Biochemist: The target is a phasin domain-containing protein: MNQGPETPQEQAPIQVSDRTDRLVEQNMPEATEQARAETKNLIETVTRKAQSEAQKAGELALDNYLEAIRRTRQEIESAELFDPDRIEQSFQLLQQDAQQNWESLVQEFNEFGDRLNEAARAAWDALTQPRSGS

The starting minibinder is: SNLLENMTKEEREKPIKELEEIRLYLIGILRMLKYQEKTGEGLSEEKKKRIKKKIKNREGNIKWIEERIKELQ

A model of the two together, with the target as the first chain:
Amino acid sequence: MNQGPETPQEQAPIQVSDRTDRLVEQNMPEATEQARAETKNLIETVTRKAQSEAQKAGELALDNYLEAIRRTRQEIESAELFDPDRIEQSFQLLQQDAQQNWESLVQEFNEFGDRLNEAARAAWDALTQPRSGS
Amino acid sequence: SNLLENMTKEEREKPIKELEEIRLYLIGILRMLKYQEKTGEGLSEEKKKRIKKKIKNREGNIKWIEERIKELQ
Repeated sequence: MNQGPETPQEQAPIQVSDRTDRLVEQNMPEATEQARAETKNLIETVTRKAQSEAQKAGELALDNYLEAIRRTRQEIESAELFDPDRIEQSFQLLQQDAQQNWESLVQEFNEFGDRLNEAARAAWDALTQPRSGS
Repeated sequence: SNLLENMTKEEREKPIKELEEIRLYLIGILRMLKYQEKTGEGLSEEKKKRIKKKIKNREGNIKWIEERIKELQ
């Protein structure tokens, strides 16, 4: 009898945001817990990749993000790491969410930026903190 | 001595690459915020102040990262 959720891994690139968690829970109530977890991981992975690609292409705007999502889907399909049905369902949710809730998604992008900056500062402090023999 | 002083050039490549990726992400967010400031008709004065504060914060974050990358190089 396994109990309780596992502790989130701090450095995992697939750590699921609260926003992604709510999106999947609200839109997949009839799915199994495993299917929802897999969808959350896929959506989070695609979101971070598409966000990065959209930024490289210009500015982080809805049209650039949607195009980056499309290209990221092609990469994921060719990698064969996910079930095709999961890919289809996840991308339908992702695209619908971006189109309907863009301002909320933008707020999430800002919050992720804060976390990345905090991580950068913490990493730098670890590299430059004086070592004492005390 | 700190860890930075004892790192080889090879050991520095990964932190440089990670900081560059963060820098590019923050530049993207900065551009998005400037776009919101420029095109945000109907924004309350409080929202305008919040956007300007976020812009200044991101500019500082990006400058800080750029300087740290120079130190690793």

All structures and effects on binding discussed here are computed predictions, not laboratory measurements. What does I22T do in the binder's first helix?

Structural biologist: I22 rests against target L116 and A120. The variant scores about level with the start, which remains the working design. Threonine keeps only L116, but its similar branched shape may suffice.

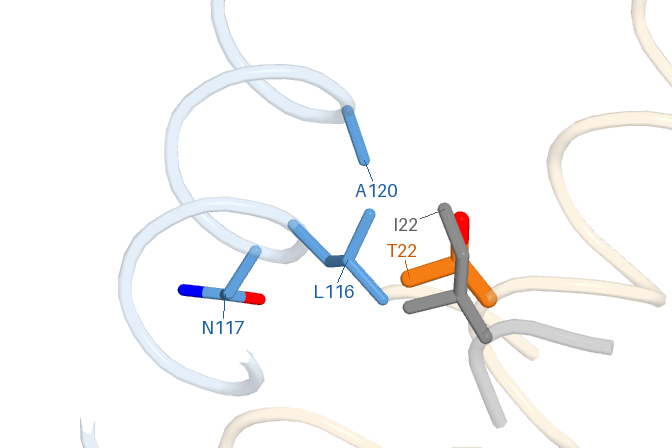
Binder substitution I22T, with the old side chain gray, the new one orange, and target L116, N117 and A120 blue. The close-ups each come from a single predicted structure, whose polar contacts are dashed; the text counts only contacts that most of the models share.

Biochemist: And R58K, in the second helix?

Structural biologist: R58 forms a salt bridge with target D114 and hydrogen-bonds to the backbone of N110. The score is essentially unchanged, so arginine stays. Lysine bonds with both partners, suggesting that either positive side chain serves.

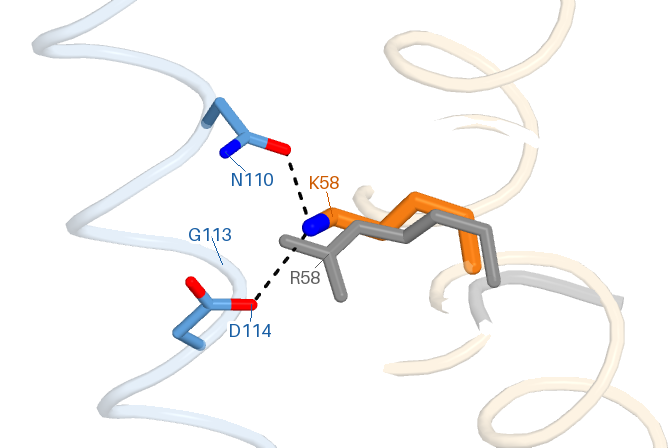
R58K beside target N110, G113 and D114.

Biochemist: What about L26W with R31F?

Structural biologist: In the first helix, L26 lies against target G113, while R31 grazes Q55 and G58. The pair is inferior by the score and is dropped. Tryptophan bonds to the target's G113 backbone and reaches L116 and N117; phenylalanine meets Q55, G58, E59 and L60. These added contacts don't explain the decline.

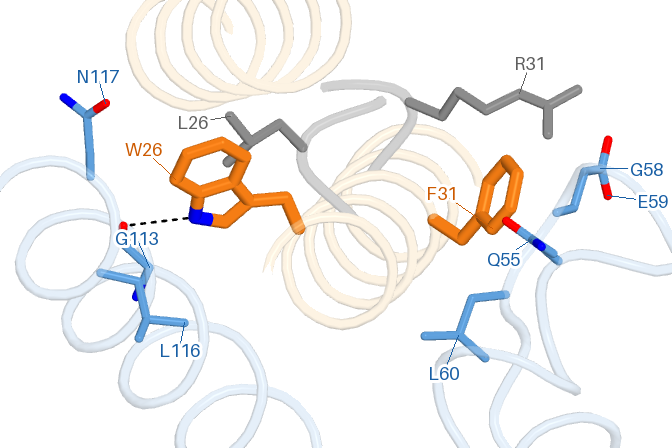
L26W and R31F with target Q55, E59, L60, G113 and N117.

Biochemist: How does L4I fare?

Structural biologist: L4, in the binder's opening loop, touches target W124 and shares a backbone hydrogen bond with L127. The result is comparable, and it isn't adopted. Isoleucine loses that bond but keeps W124 and, along with binder L3, gains target T128, perhaps an even trade.

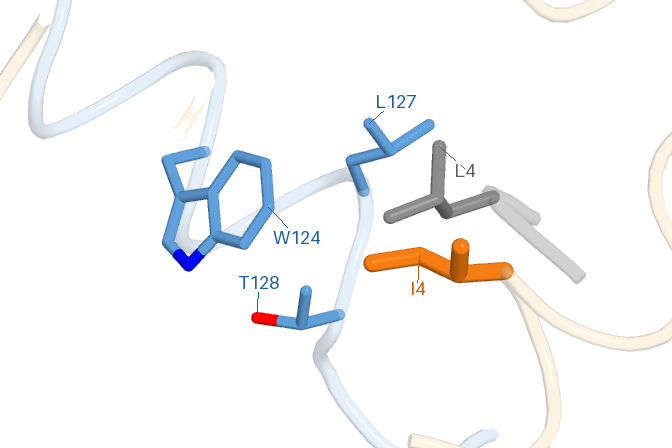
L4I near target W124, L127 and T128.

Biochemist: Suppose R31F comes with I65Y?

Structural biologist: R31 only brushes target Q55 and G58, as second-helix I65 does N117. By the score, this variant is inferior. Phenylalanine contacts target G58 through L60, and tyrosine bonds to N117 and touches A120, while binder Y25 loses its bond to target Q51. Both variants containing R31F decline, but neither isolates it.

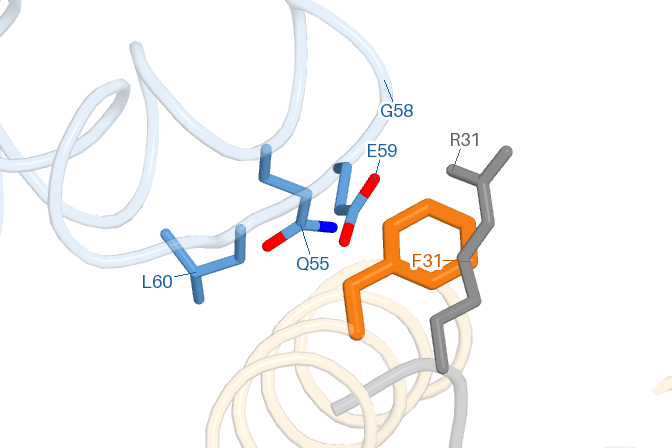
R31F with target Q55, G58, E59 and L60.

Biochemist: What happens with Y25E?

Structural biologist: First-helix Y25 sits against target Q51, F112, G113 and L116, hydrogen-bonding to Q51 and the F109 backbone. The score hardly moves, so tyrosine remains. Glutamate keeps L116 and bonds to target S52, while binder I22, L26 and M32 gain contacts that may offset losing the ring.

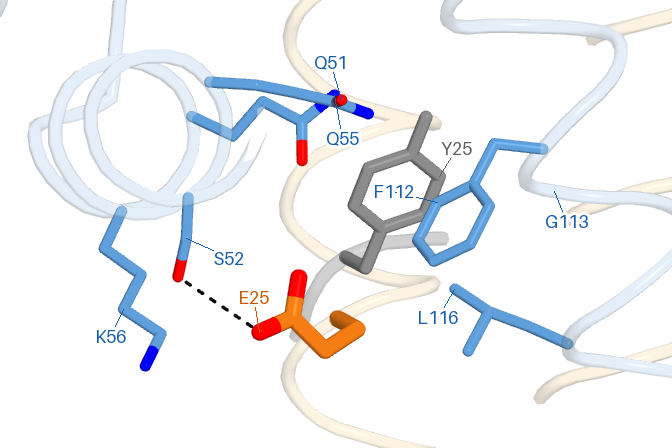
Y25E among target Q51, S52, F112 and L116.

Biochemist: And N61I?

Structural biologist: N61, in the second helix, leans on target N117. The substitution proves inferior by the score. Isoleucine touches N117 and R121, but binder Y25 loses its hydrogen bonds to the target. A polar side chain probably suits these polar neighbours better.

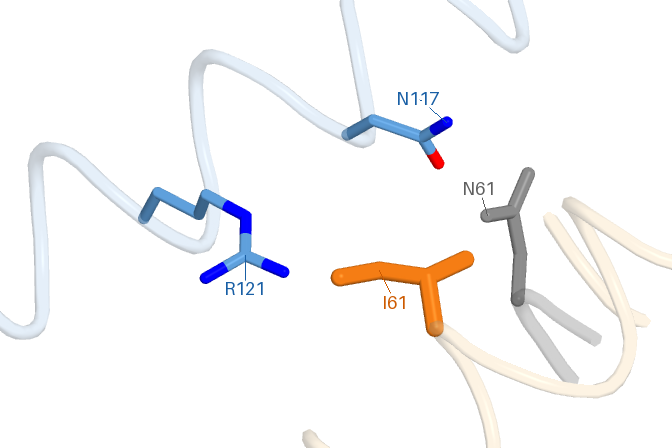
N61I beside target N117 and R121.

Biochemist: What of Y25R together with L72E?

Structural biologist: Y25 occupies the patch around target Q51 and F112, and L72, near the binder's end, meets target W124. This combination scores as inferior to the working design. Arginine retains only L116, glutamate touches W124 and L127, and the binder shifts position. Charges may sit poorly on these largely nonpolar surfaces, though Y25E is tolerated and neither substitution can be blamed alone.

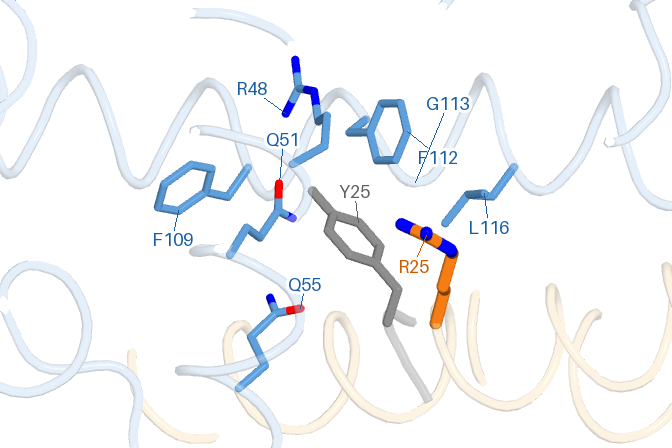
Y25R with target Q51, F109, F112 and L116.

Biochemist: How about I22V?

Structural biologist: This trims the isoleucine touching target L116 and A120. It is roughly a tie, and I22 stays. Like threonine, valine holds only L116, so a smaller branched residue seems adequate.

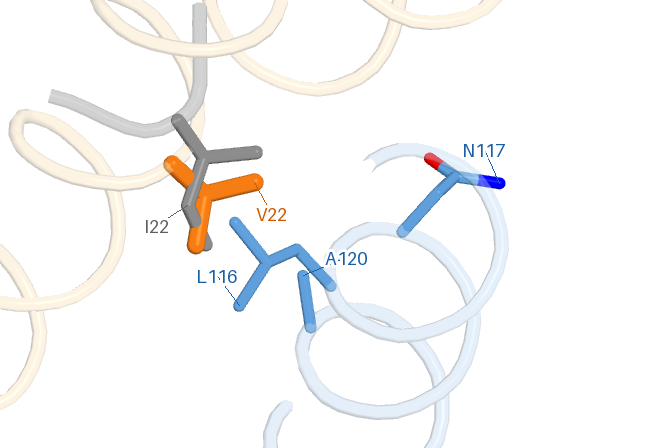
I22V near target L116, N117 and A120.

Biochemist: And I22Q?

Structural biologist: The same contacts with target L116 and A120 are at stake. This variant is far inferior by the score. Glutamine scarcely engages either residue. Since threonine is tolerated, the likely problem is a long, flexible polar chain replacing one that branches near the backbone.

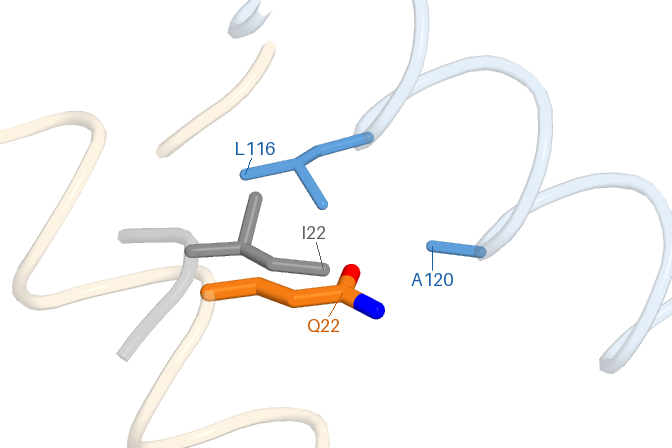
I22Q with target L116 and A120.

Biochemist: What if L4R accompanies I22V?

Structural biologist: L4 contacts target W124 and L127, and I22 contacts L116 and A120. The pair scores about the same as the working design and isn't kept. Arginine finds no lasting partner, while valine here reaches both L116 and A120. Binder L3 and L19 pick up target W124, possibly compensating.

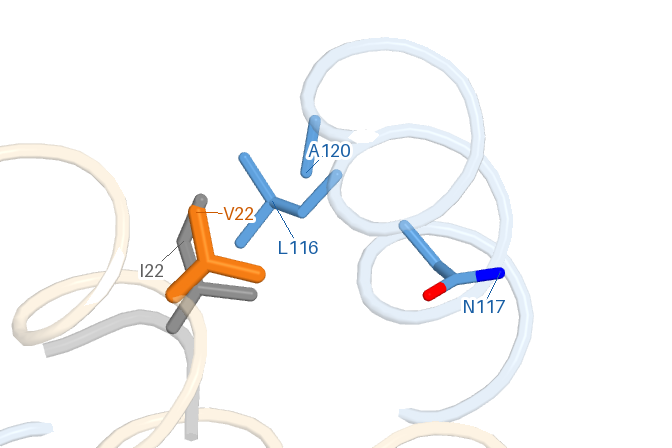
I22V beside target L116, N117 and A120.

Biochemist: What does L24T with I29S do?

Structural biologist: Both lie in the first helix, where L24 skims target Q55 and I29 presses on F109. There is no appreciable change in score, so neither carries forward. Threonine makes no stable contact and serine just brushes target N110, suggesting that neither large hydrophobic side chain is essential.

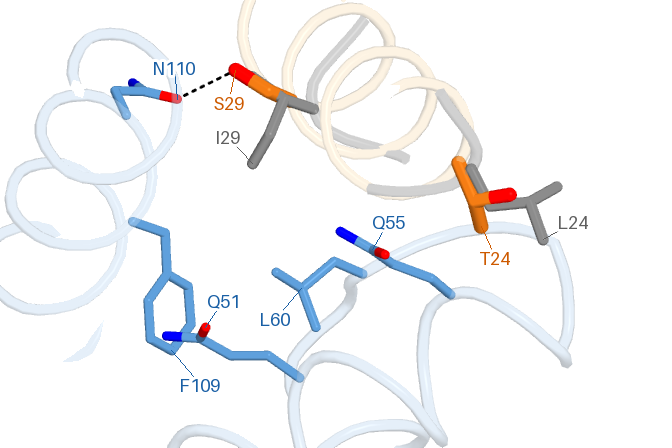
I29S and L24T with target Q55, F109 and N110.

Biochemist: And L4R alone?

Structural biologist: It replaces the leucine that touches target W124 and bonds to L127 through the backbone. The variant is superior by the score and becomes the working design. Arginine has no persistent target contact; binder L3 gains target T128, while binder Y25 and I29 lose contacts. An exposed loop may prefer a charged residue, but the contacts explain neither the gain nor its absence alongside I22V.

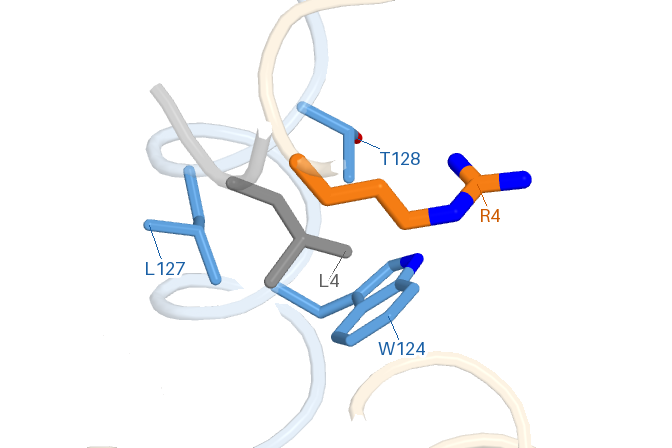
L4R near target W124, L127 and T128.

Biochemist: On that background, what does Y25F do?

Structural biologist: Y25 now hydrogen-bonds to target Q51 and also touches F112 and L116. Phenylalanine comes out superior by the score and joins L4R in the working design. The ring still contacts those residues and adds S52, and binder L26 gains target L116. The hydroxyl appears dispensable, and removing it may let the ring settle better.

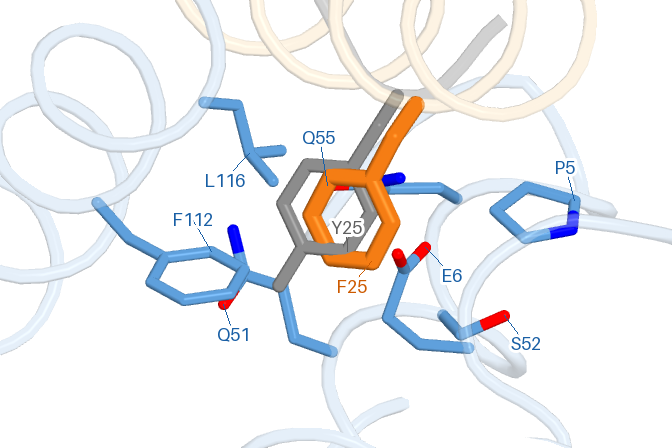
Y25F among target Q51, S52, Q55, F112 and L116.

Biochemist: What about I29P?

Structural biologist: In the working design, I29 lightly touches target Q51, Q55, F109, N110 and G113. By the score the variant is far inferior, and it is discarded. Proline meets target L60 and N110, but the binder shifts, and its L19, L26 and M32 lose contacts. Serine is tolerated here in an earlier pairing, so proline probably distorts the helix, lacking the backbone hydrogen a helix needs.

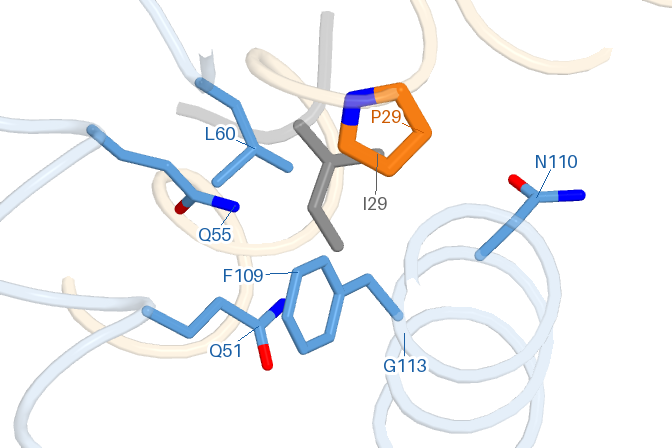
I29P with target L60, F109 and N110.

Biochemist: And Q36E with R58K?

Structural biologist: First-helix Q36 barely reaches target V106, while R58 engages N110, G113 and D114. Together the substitutions are superior by the score, and both are kept. Glutamate hydrogen-bonds to target W102 and rests on V106, lysine preserves arginine's partners, and binder K54 gains a bond to target Q107. R58K alone is neutral on the starting design, which hints at Q36E, but no variant isolates it.

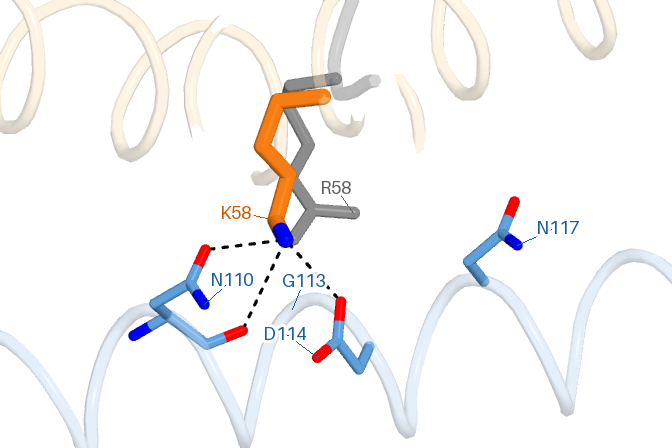
R58K beside target N110, G113, D114 and N117.

Biochemist: Which design is best overall?

Structural biologist: The one carrying L4R, Y25F, Q36E and R58K, which is far superior to the start by the score and has a confidently predicted interface: SNLRENMTKEEREKPIKELEEIRLFLIGILRMLKYEEKTGEGLSEEKKKRIKKKIKNKEGNIKWIEERIKELQ

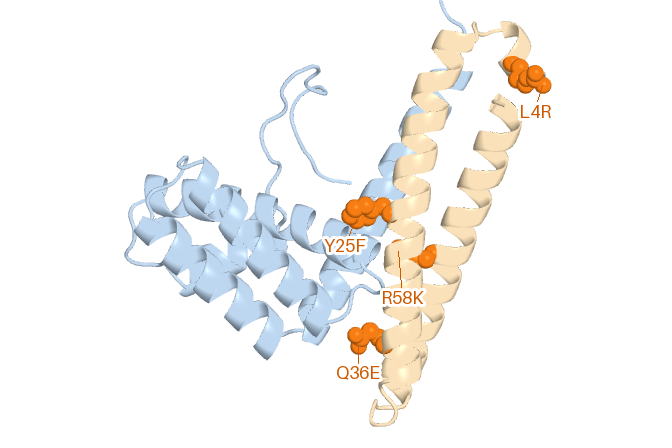
The final complex, with the target pale blue, the binder pale orange, and side chains that differ from the start as orange spheres.

Biochemist: So what does this target want from a binder?

Structural biologist: The predictions favor a nonpolar face on the first helix: a compact branched residue at 22 against target L116 and A120, phenylalanine at 25 by F112 and L116, and leucine at 26 over G113. Binder M32 covers target L60, V106 and F109, and binder L3, L19, W64 and L72 gather around target W124, though these positions are never varied alone.

Around that face they favor polar partners: a positive charge at 58 for target D114, asparagine at 61 for N117, and possibly glutamate at 36 for W102. Loop position 4 can do better with arginine than with a hydrophobic contact.

They weigh most heavily against glutamine at 22 and proline at 29. They also disfavor isoleucine at 61, Y25R with L72E, and R31F paired with L26W or I65Y, even though those aromatic residues add contacts.